# Editing a minibinder against a uracil-DNA glycosylase-like protein

The target was a uracil-DNA glycosylase-like domain-containing protein from the Bacteroidota/Chlorobiota group.

Target sequence: MDTKLRLKYGYPLDCNKCDNLNGKPKNISRIDPFHKNGTGLKLLLIGQDPTIFEEPERVNTVLMLKETKGKNGQLRKWLEKELIGTENFDKIEIYATNSVKCQFEKPPTLSNEGPLKFLKPKFEFCKFYLINEIENYKPDIVLTLGETAHKLFSKEIEVMNGKLIGEMKKDFSGNFVKAKIGNVGFYYSPCLHIKTFRVAETYGKQVFDFKKGLNEKLKKPVT

Starting binder sequence: MPLSEMTRAQLRRYLGDLLFDFFSEAGDLVDVPEEEEDEFFDAFNGGGYSPERASRIMSRFFRALIRKRADNRRINRRLRAMLDVAEAMGRARG

Predicted starting complex, target first:
Amino acid sequence: MDTKLRLKYGYPLDCNKCDNLNGKPKNISRIDPFHKNGTGLKLLLIGQDPTIFEEPERVNTVLMLKETKGKNGQLRKWLEKELIGTENFDKIEIYATNSVKCQFEKPPTLSNEGPLKFLKPKFEFCKFYLINEIENYKPDIVLTLGETAHKLFSKEIEVMNGKLIGEMKKDFSGNFVKAKIGNVGFYYSPCLHIKTFRVAETYGKQVFDFKKGLNEKLKKPVT
Amino acid sequence: MPLSEMTRAQLRRYLGDLLFDFFSEAGDLVDVPEEEEDEFFDAFNGGGYSPERASRIMSRFFRALIRKRADNRRINRRLRAMLDVAEAMGRARG
Repeated sequence: MDTKLRLKYGYPLDCNKCDNLNGKPKNISRIDPFHKNGTGLKLLLIGQDPTIFEEPERVNTVLMLKETKGKNGQLRKWLEKELIGTENFDKIEIYATNSVKCQFEKPPTLSNEGPLKFLKPKFEFCKFYLINEIENYKPDIVLTLGETAHKLFSKEIEVMNGKLIGEMKKDFSGNFVKAKIGNVGFYYSPCLHIKTFRVAETYGKQVFDFKKGLNEKLKKPVT
Repeated sequence: MPLSEMTRAQLRRYLGDLLFDFFSEAGDLVDVPEEEEDEFFDAFNGGGYSPERASRIMSRFFRALIRKRADNRRINRRLRAMLDVAEAMGRARG
């Protein structure tokens, strides 16, 4: 457990707020946020939750972003080489967290009510950690990864310019909205899961426009 | 519109929309070997396969996922909808 990192950004050291809710939440103390120093813009990545189907103990860092090799390193390699490029990755500061910090006995996507309804009661507690993380980190750019993270986060931010529907298909476009939580302003867009990029690139320009918009934001100061 | 009335191009676009929605919510459930995933996307993109062979490759992929998710009616229903489109692509006019 990286206690210094957790305290710096407001990530919980421990928590029992969801113990009476379905899903047997656990392992928050094992799973650290990811942080990479940089001299450029500040990027925040927000995943859904750290639950995986097999070998839950292999998850020690949010989105497994410390892993650089093999199957476990796929998201790190994709982020660095394909989404933002190695040059941007080396220059920017990155913080990664999840909407809900705990692992559950089964992936929320496999719940009978679906991931959104399963996670929403947990997020009513966990969102305050996320708000603290944003207030301490002060990101320039925020990306949620996947549909459920987008739906949870979009309800908690104030959109200053533009509109969010709260649906990935409608909001994923390369047009970043200007948003805020409290006194912290940032540009926001939902982002697809890594596997979804292969579909969208095949049938449409939506992924191209997103990558172009993201890279333009990463090269410019927030104004 | 019934699937039997759609062209292969229309079916591919429709399957792409269904895949987009599914992977955006449930991409973490697609835990198959990289080679099988790559073969699926090669077939979906039509790279060097006959329509019938591409349909069989994609259908095999969805049936494998359905088997893994046999205990989840919500996910299974979505996977079966995509399987139906993949099968229709093998029969469609191109």

All structures and outcomes below were computational predictions, untested by experiment.

## 1. Arg74→Ser

Binder Arg74, in helix 4, hydrogen-bonded to the backbone of target Thr109. With serine there, the predicted interaction was weaker than that of the starting design, which remained the incumbent, or best design so far. Ser74 made no lasting contact, probably because it was too short to reach the target backbone.

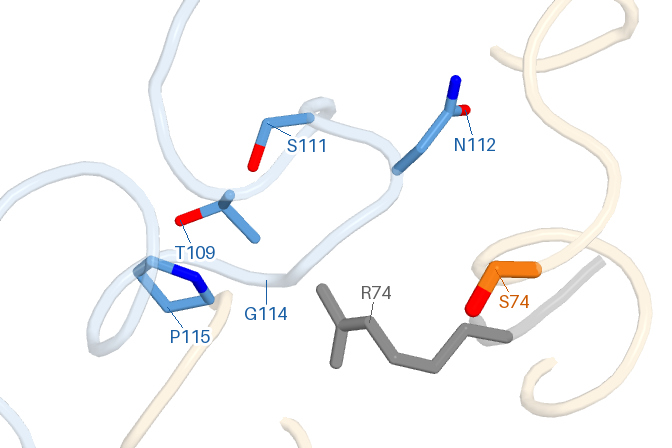
Arg74→Ser near target Thr109 and Ser111, with the old side chain gray, the new one orange and target residues blue. Each close-up shows one of several predicted models, with close polar atoms joined by dashes; the text goes by what most predictions agree on, which may be fewer bonds.

## 2. Arg13→Tyr and Ala26→Leu

In binder helix 1, Arg13 grazed target Tyr203 and Ala26 grazed target Thr109. The mutant was classed as strongly affinity-reducing in prediction and was discarded. It could not be placed reliably on the target, so neither new contacts nor the responsible edit could be identified.

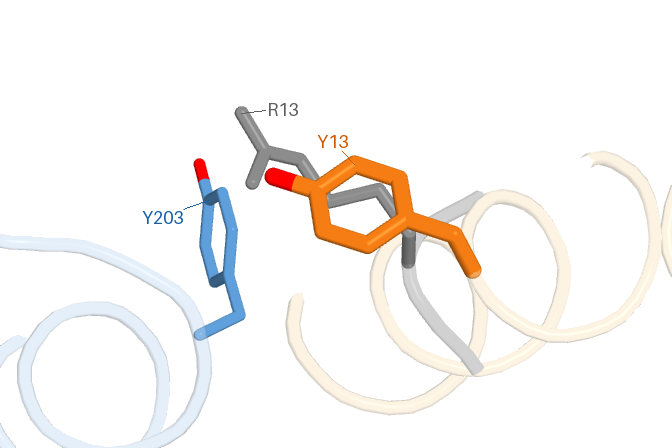
Arg13→Tyr beside target Tyr203, with the mutant laid onto the earlier design's pose.

## 3. Ala70→Pro

Ala70 lay in a binder loop and had no stable contact with the target. The proline mutant was predicted to stick better than the incumbent and replaced it. Pro70 made no contact either, but neighboring Arg69 now rested against target Leu110, while binder Phe41 left target Val199. Proline restricts backbone rotation and may have steadied the loop in a useful shape.

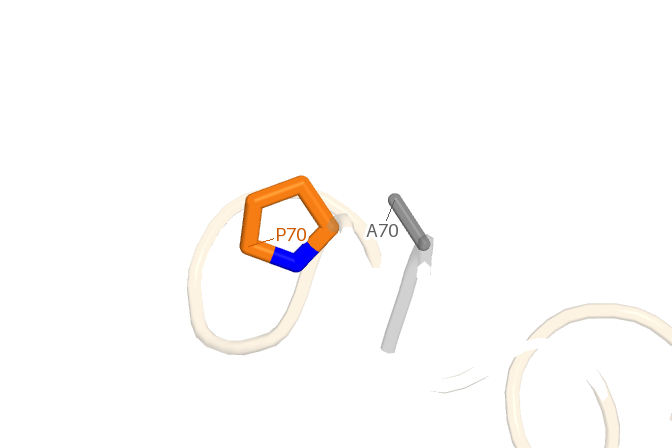
Ala70→Pro, with no target residue close enough to be drawn.

## 4. Arg74→Phe

In the new incumbent, Arg74 hydrogen-bonded to the backbone of target Thr109 and Ser111 and lay against Gly114. With phenylalanine in place, the modelled binder appeared to fall far short of the incumbent, and the edit was dropped. The ring touched target Gly114 and Pro115 but could donate no hydrogen bonds. Nonpolar contact seemed a poor substitute here.

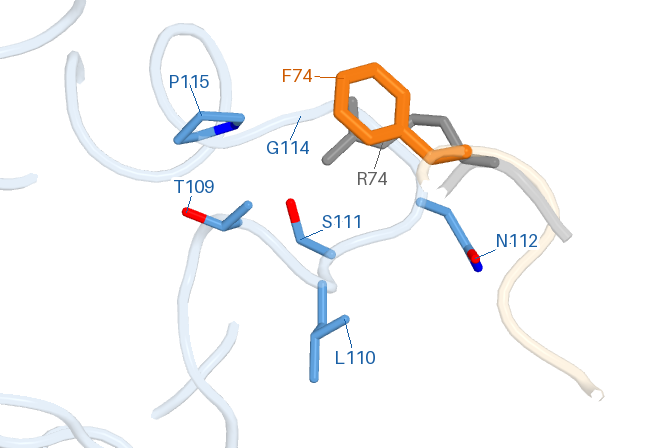
Arg74→Phe beside target Thr109, Ser111, Gly114 and Pro115.

## 5. Glu37→Asp

Glu37, in binder helix 2, leaned against target Lys195 and formed salt bridges with it and Arg198. Predicted binding dropped with aspartate, so glutamate stayed. Asp37 retained only the bridge to Lys195, although binder Val30 gained a backbone hydrogen bond to that lysine. With the charge unchanged, the shorter side chain may have fitted this basic patch less comfortably.

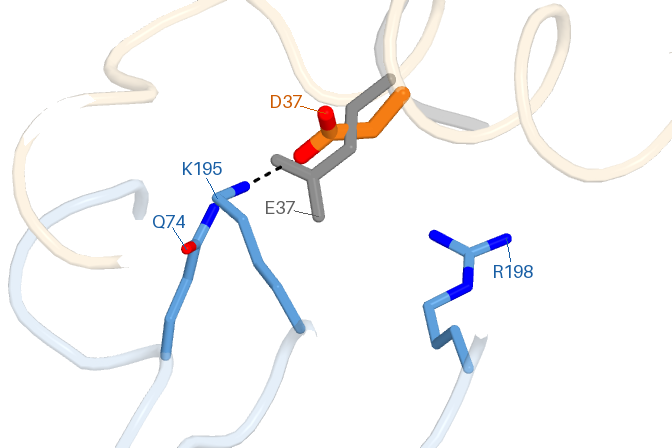
Glu37→Asp near target Lys195 and Arg198.

## 6. Asp21→Gln and Phe23→Leu

In binder helix 1, Asp21 formed a salt bridge with target Lys169, and Phe23 covered target Lys195, Thr196 and Val199. Computed binding moved neither up nor down appreciably, and the incumbent stood.

Gln21 had no persistent partner. Leu23 lost Val199 but kept the other neighbors and made a backbone hydrogen bond to Thr196, while binder Asn45 bonded to the backbone of target Glu201. Either the lost contacts mattered little or the gains offset them.

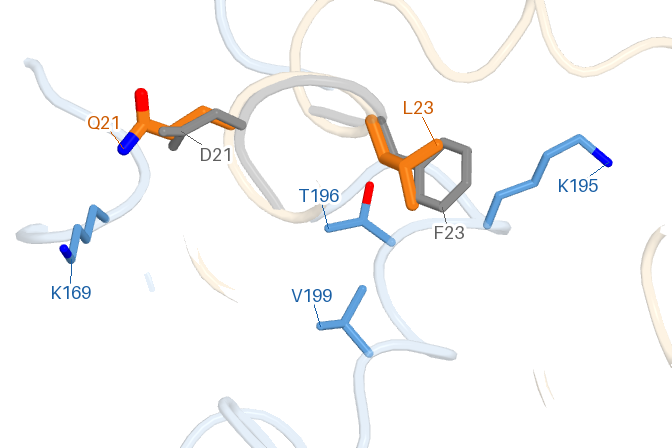
Phe23→Leu and Asp21→Gln with target Lys169, Lys195, Thr196 and Val199.

## 7. Asn72→Ile

Asn72, in a binder loop, hydrogen-bonded to the backbone of target Leu110. The isoleucine mutant's predicted interaction was much weaker than the incumbent's, and it was set aside. Ile72 touched Leu110 but could not make the bond. Despite the leucine's hydrophobic side chain, its backbone appeared to be the important partner for this position.

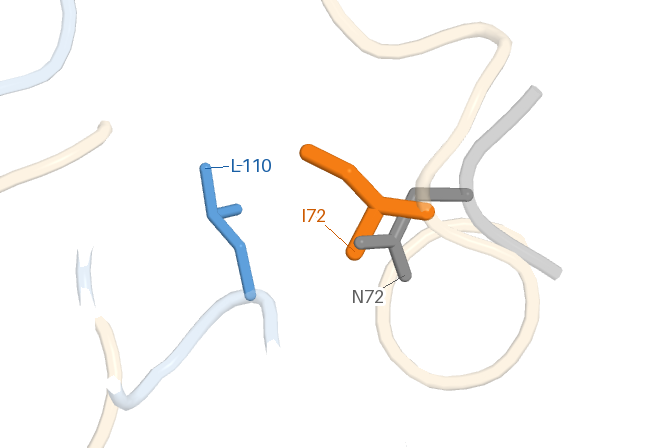
Asn72→Ile beside target Leu110.

## 8. Arg69→Tyr

Binder loop residue Arg69 rested against target Phe53 and Leu110. The mutant was classed as affinity-enhancing in prediction and became the incumbent. Tyr69 had the same neighbors, and binder Asp28 gained a backbone hydrogen bond to target His193. An aromatic ring plausibly suited these hydrophobic side chains better than a flexible, charged arginine.

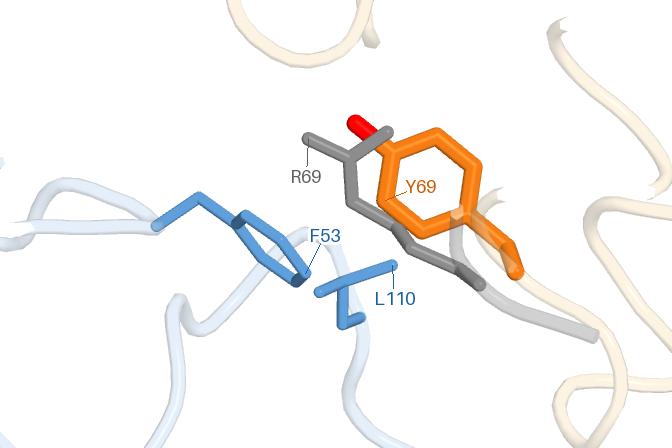
Arg69→Tyr with target Phe53 and Leu110.

## 9. Arg74→Tyr

Binder Arg74 still bonded to the backbone of target Thr109 and Ser111 and touched Gly114. The tyrosine mutant was predicted to stick far worse than the incumbent and was rejected. Tyr74 kept only the Gly114 contact. Binder Asp28 also lost its backbone bond to target His193, while Val30 gained one to target Lys195. A hydroxyl on a rigid ring apparently could not reproduce arginine's hydrogen bonding.

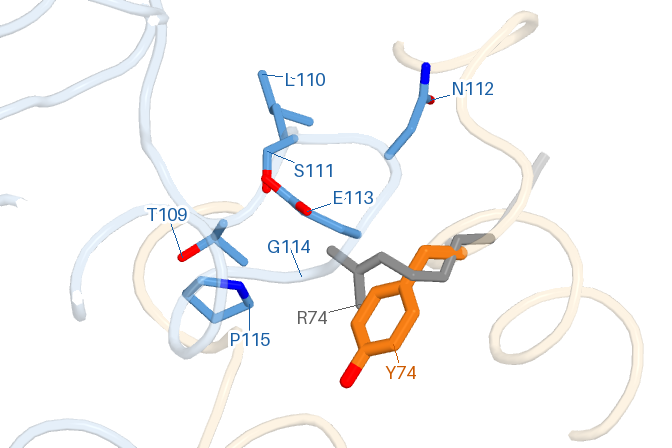
Arg74→Tyr near target Thr109, Ser111 and Gly114.

## 10. Glu37→Lys

This edit reversed the charge of the binder residue paired with target Lys195 and Arg198. The modelled mutant appeared to underperform the incumbent by a wide margin and was not kept. Lys37 found no stable partner, probably because the basic patch repelled it. Helix 1 was affected too: Phe20 and Ser24 lost target Thr196 and Phe23 lost Lys195, although Phe20 reached target Phe172.

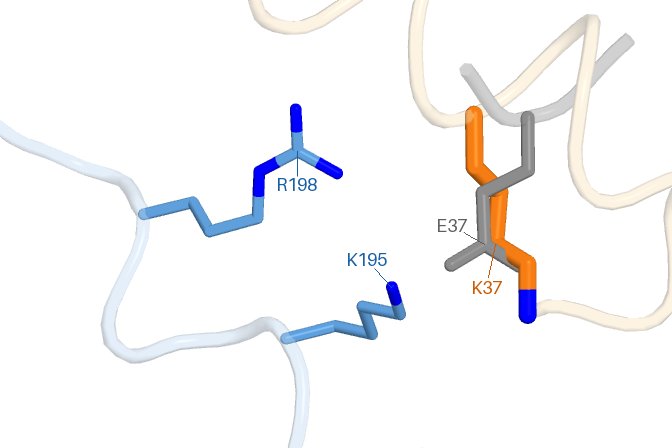
Glu37→Lys near target Lys195 and Arg198.

## 11. Phe23→Lys and Glu37→Asp

Binder Phe23 lay across target Lys195, Thr196 and Val199, and Glu37 paired with target Lys195 and Arg198. Predicted binding fell steeply, and neither edit was retained.

Lys23 contacted only Thr196, while Asp37 this time bridged to both basic residues. Binder Ser24 lost its hydrogen bond to Thr196, and Asp28 lost its bonds to target His193. Aspartate alone had been less damaging on an earlier incumbent, suggesting an added cost from placing a positive charge near Lys195.

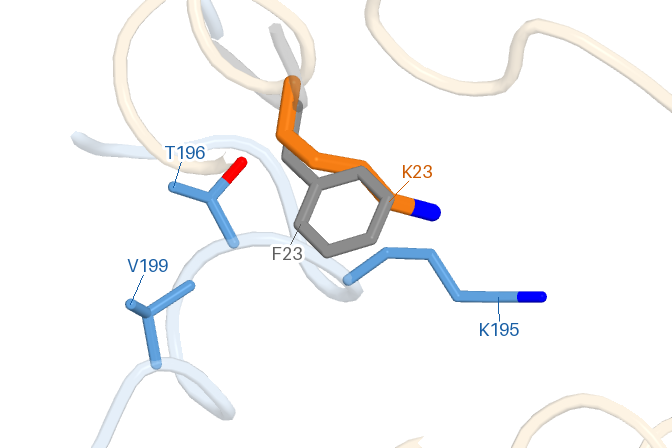
Phe23→Lys with target Lys195, Thr196 and Val199.

## 12. Ser24→His and Asp28→Glu

In helix 1, the backbone of Ser24 hydrogen-bonded to target Thr196 and the backbone of Glu147, while Asp28 bonded to target His193. Computed binding moved downward, leaving the incumbent in place.

His24 kept the Glu147 bond and touched target Met168 and Leu192, but lost Thr196. Glu28 left His193 for target Ile52, and binder Tyr69 lost target Phe53. The new packing may not have repaid the lost hydrogen bonds, though the edits could not be judged separately.

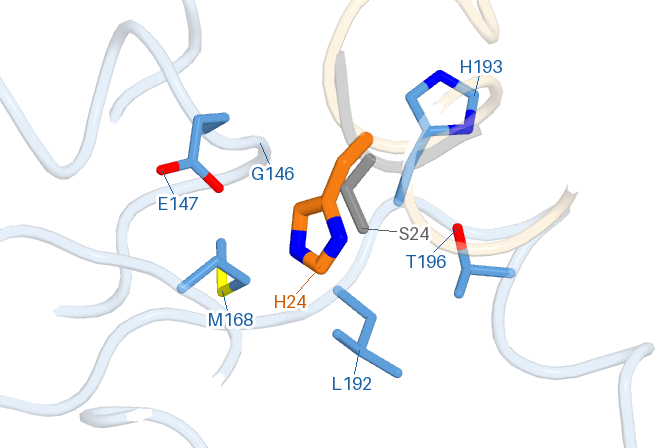
Ser24→His among target Glu147, Met168, Leu192, His193 and Thr196.

## 13. Glu25→Gln

Glu25, in binder helix 1, lay against target Pro115. The glutamine mutant's predicted interaction lost strength against the incumbent, so the edit was discarded. Gln25 touched target Glu147 instead. No salt bridge had been broken, and the contacts did not clearly explain the decline.

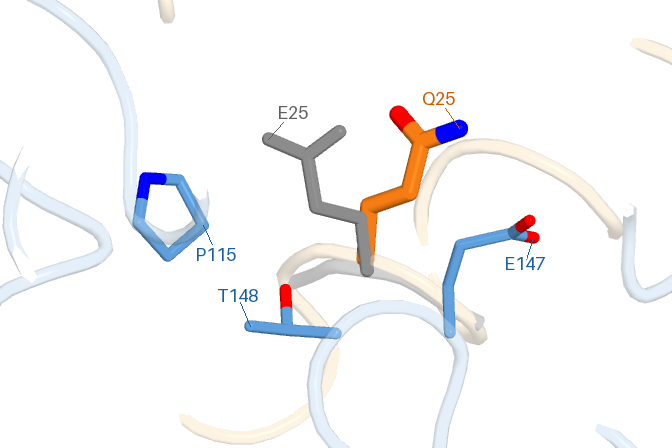
Glu25→Gln near target Pro115, Glu147 and Thr148.

## 14. Phe20→Leu

Phe20, in binder helix 1, nestled among target Met168, Lys169, Leu192, Thr196 and Tyr203. The mutant was classed as affinity-reducing in prediction, and phenylalanine stayed. Leu20 reached only Leu192 and Thr196, and binder Ser24 lost its backbone bond to Thr196. Leucine was hydrophobic but probably too small to fill the site.

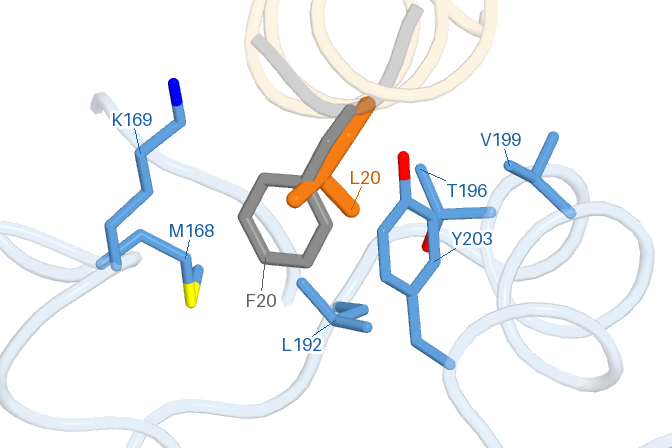
Phe20→Leu among target Met168, Lys169, Leu192, Thr196 and Tyr203.

## 15. Leu29→His and Arg74→Gln

Leu29, in binder helix 1, rested on target Thr109 and Leu110, beside the backbone held by Arg74. The mutant was predicted to stick much less well than the incumbent and was dropped.

His29 kept Thr109 and hydrogen-bonded to target Gln48 and Asp49, but lost Leu110. Gln74 merely brushed target Ser111 through Gly114. Losing arginine's bonds could account for the decline, as in earlier mutants, so histidine's own effect remained unknown.

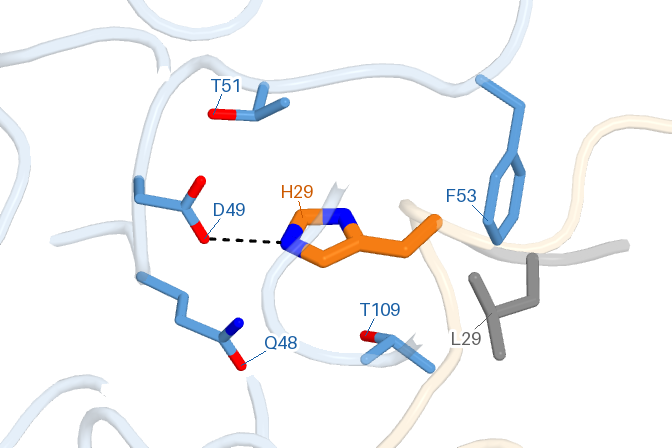
Leu29→His near target Gln48, Asp49 and Thr109, with the old binder laid onto the new pose.

## 16. Ser24→Asn and Phe41→His

Binder Ser24 bonded through its backbone to target Glu147 and Thr196, and Phe41, in helix 2, lay against target Arg198. With both edits, the modelled binder appeared to outbind the incumbent, and it took over.

Asn24 preserved the backbone bonds, added side-chain hydrogen bonds to Thr196 and the backbone of target His193, and fitted against target Met168 and Leu192. His41 stayed on Arg198. Binder Phe20 gained target Ala200, while Glu37 lost its Arg198 bridge and its packing against Lys195. Asparagine's amide, able both to donate and to accept hydrogen bonds, offered a plausible explanation, but neither edit was tested alone.

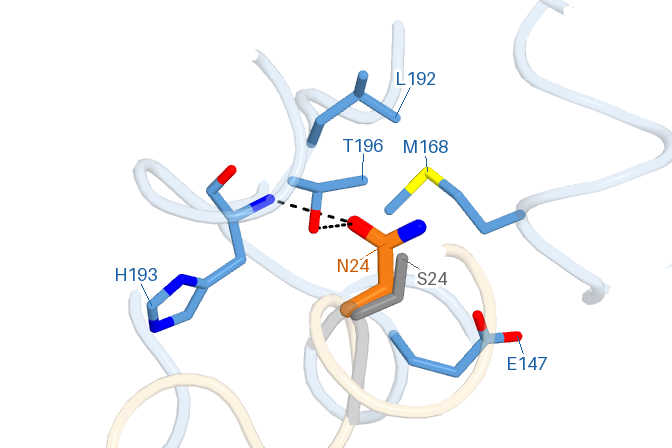
Ser24→Asn among target Glu147, Met168, Leu192, His193 and Thr196.

## 17. Phe23→Gln and Arg74→Lys

Binder Phe23 still covered target Lys195, Thr196 and Val199, and Arg74 still held the backbone of target Thr109 and Ser111. Predicted binding dropped sharply, and the incumbent stood.

Gln23 lost Val199, and Lys74 only skimmed target Glu113. Binder Asp28 traded its bonds to target His193 for one to Thr109, and Glu25 left target Pro115. Positive charge alone apparently did not preserve arginine's bonds, although Gln23 may have shared in the cost.

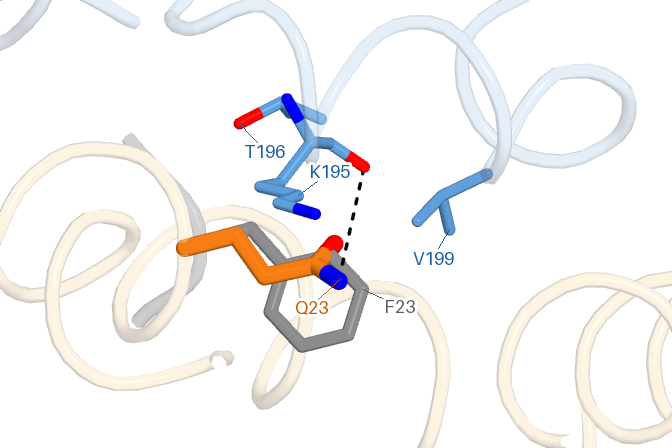
Phe23→Gln with target Lys195, Thr196 and Val199.

## 18. Val30→Thr and His41→Leu

Val30, in a binder loop, touched target Lys195 and bonded to it through the backbone, while His41 lay against target Arg198. Computed binding stayed about level, and the edits were not adopted.

Thr30 kept the backbone bond and added a side-chain bond to Lys195, and Leu41 remained on Arg198. Binder Gly27 also bonded to Lys195, while Asp17 lost its hydrogen bond to target Tyr203. Both positions seemed tolerant, unless opposing effects had cancelled.

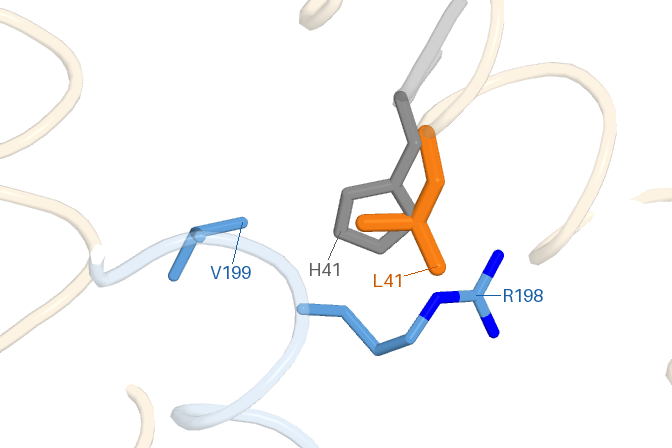
His41→Leu beside target Arg198 and Val199.

## The resulting design

The best design was mutant 16, carrying Ser24→Asn, Phe41→His, Arg69→Tyr and Ala70→Pro. It was predicted to bind far better than the starting design, with a confidently modelled interface.

Final binder sequence: MPLSEMTRAQLRRYLGDLLFDFFNEAGDLVDVPEEEEDEFHDAFNGGGYSPERASRIMSRFFRALIRKYPDNRRINRRLRAMLDVAEAMGRARG

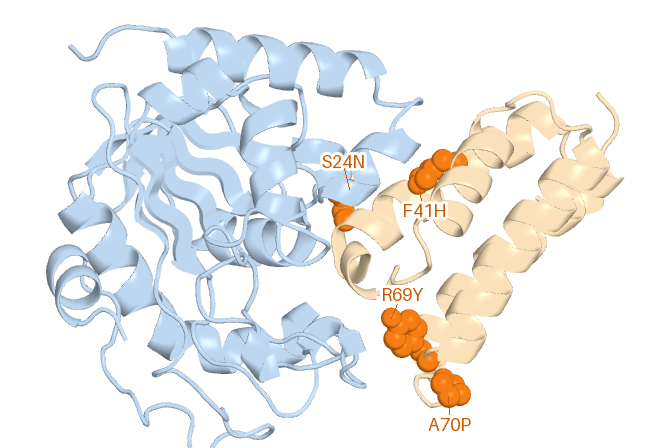
The final complex, with the target pale blue, the binder pale orange and the side chains that differ from the start as orange spheres.

## What the predictions favored

Along target Thr109 to Ser111, the predictions favored hydrogen bonds to the backbone from binder Arg74 and Asn72. Every mutant that replaced either fared worse. Nearby, tyrosine suited binder position 69 against target Leu110, and proline at 70 helped without touching the target.

In helix 1, they favored a large aromatic residue at position 20, among target Met168, Leu192 and Tyr203, and a hydrophobic one at 23, where leucine was tolerated in a paired edit. The best design also had Asn24 bonded to target His193 and Thr196, Asp28 bonded to His193, and Glu25 against Pro115, though only glutamate's advantage was tested in isolation. Facing target Lys195, binder position 37 needed an acidic side chain, preferably glutamate, while positions 30 and 41 seemed more permissive.

The changes to avoid, by these predictions, were placing lysine near the basic patch of target Lys195 and Arg198, shrinking binder Phe20, and exchanging the hydrogen bonds of Asn72 or Arg74 for nonpolar contact.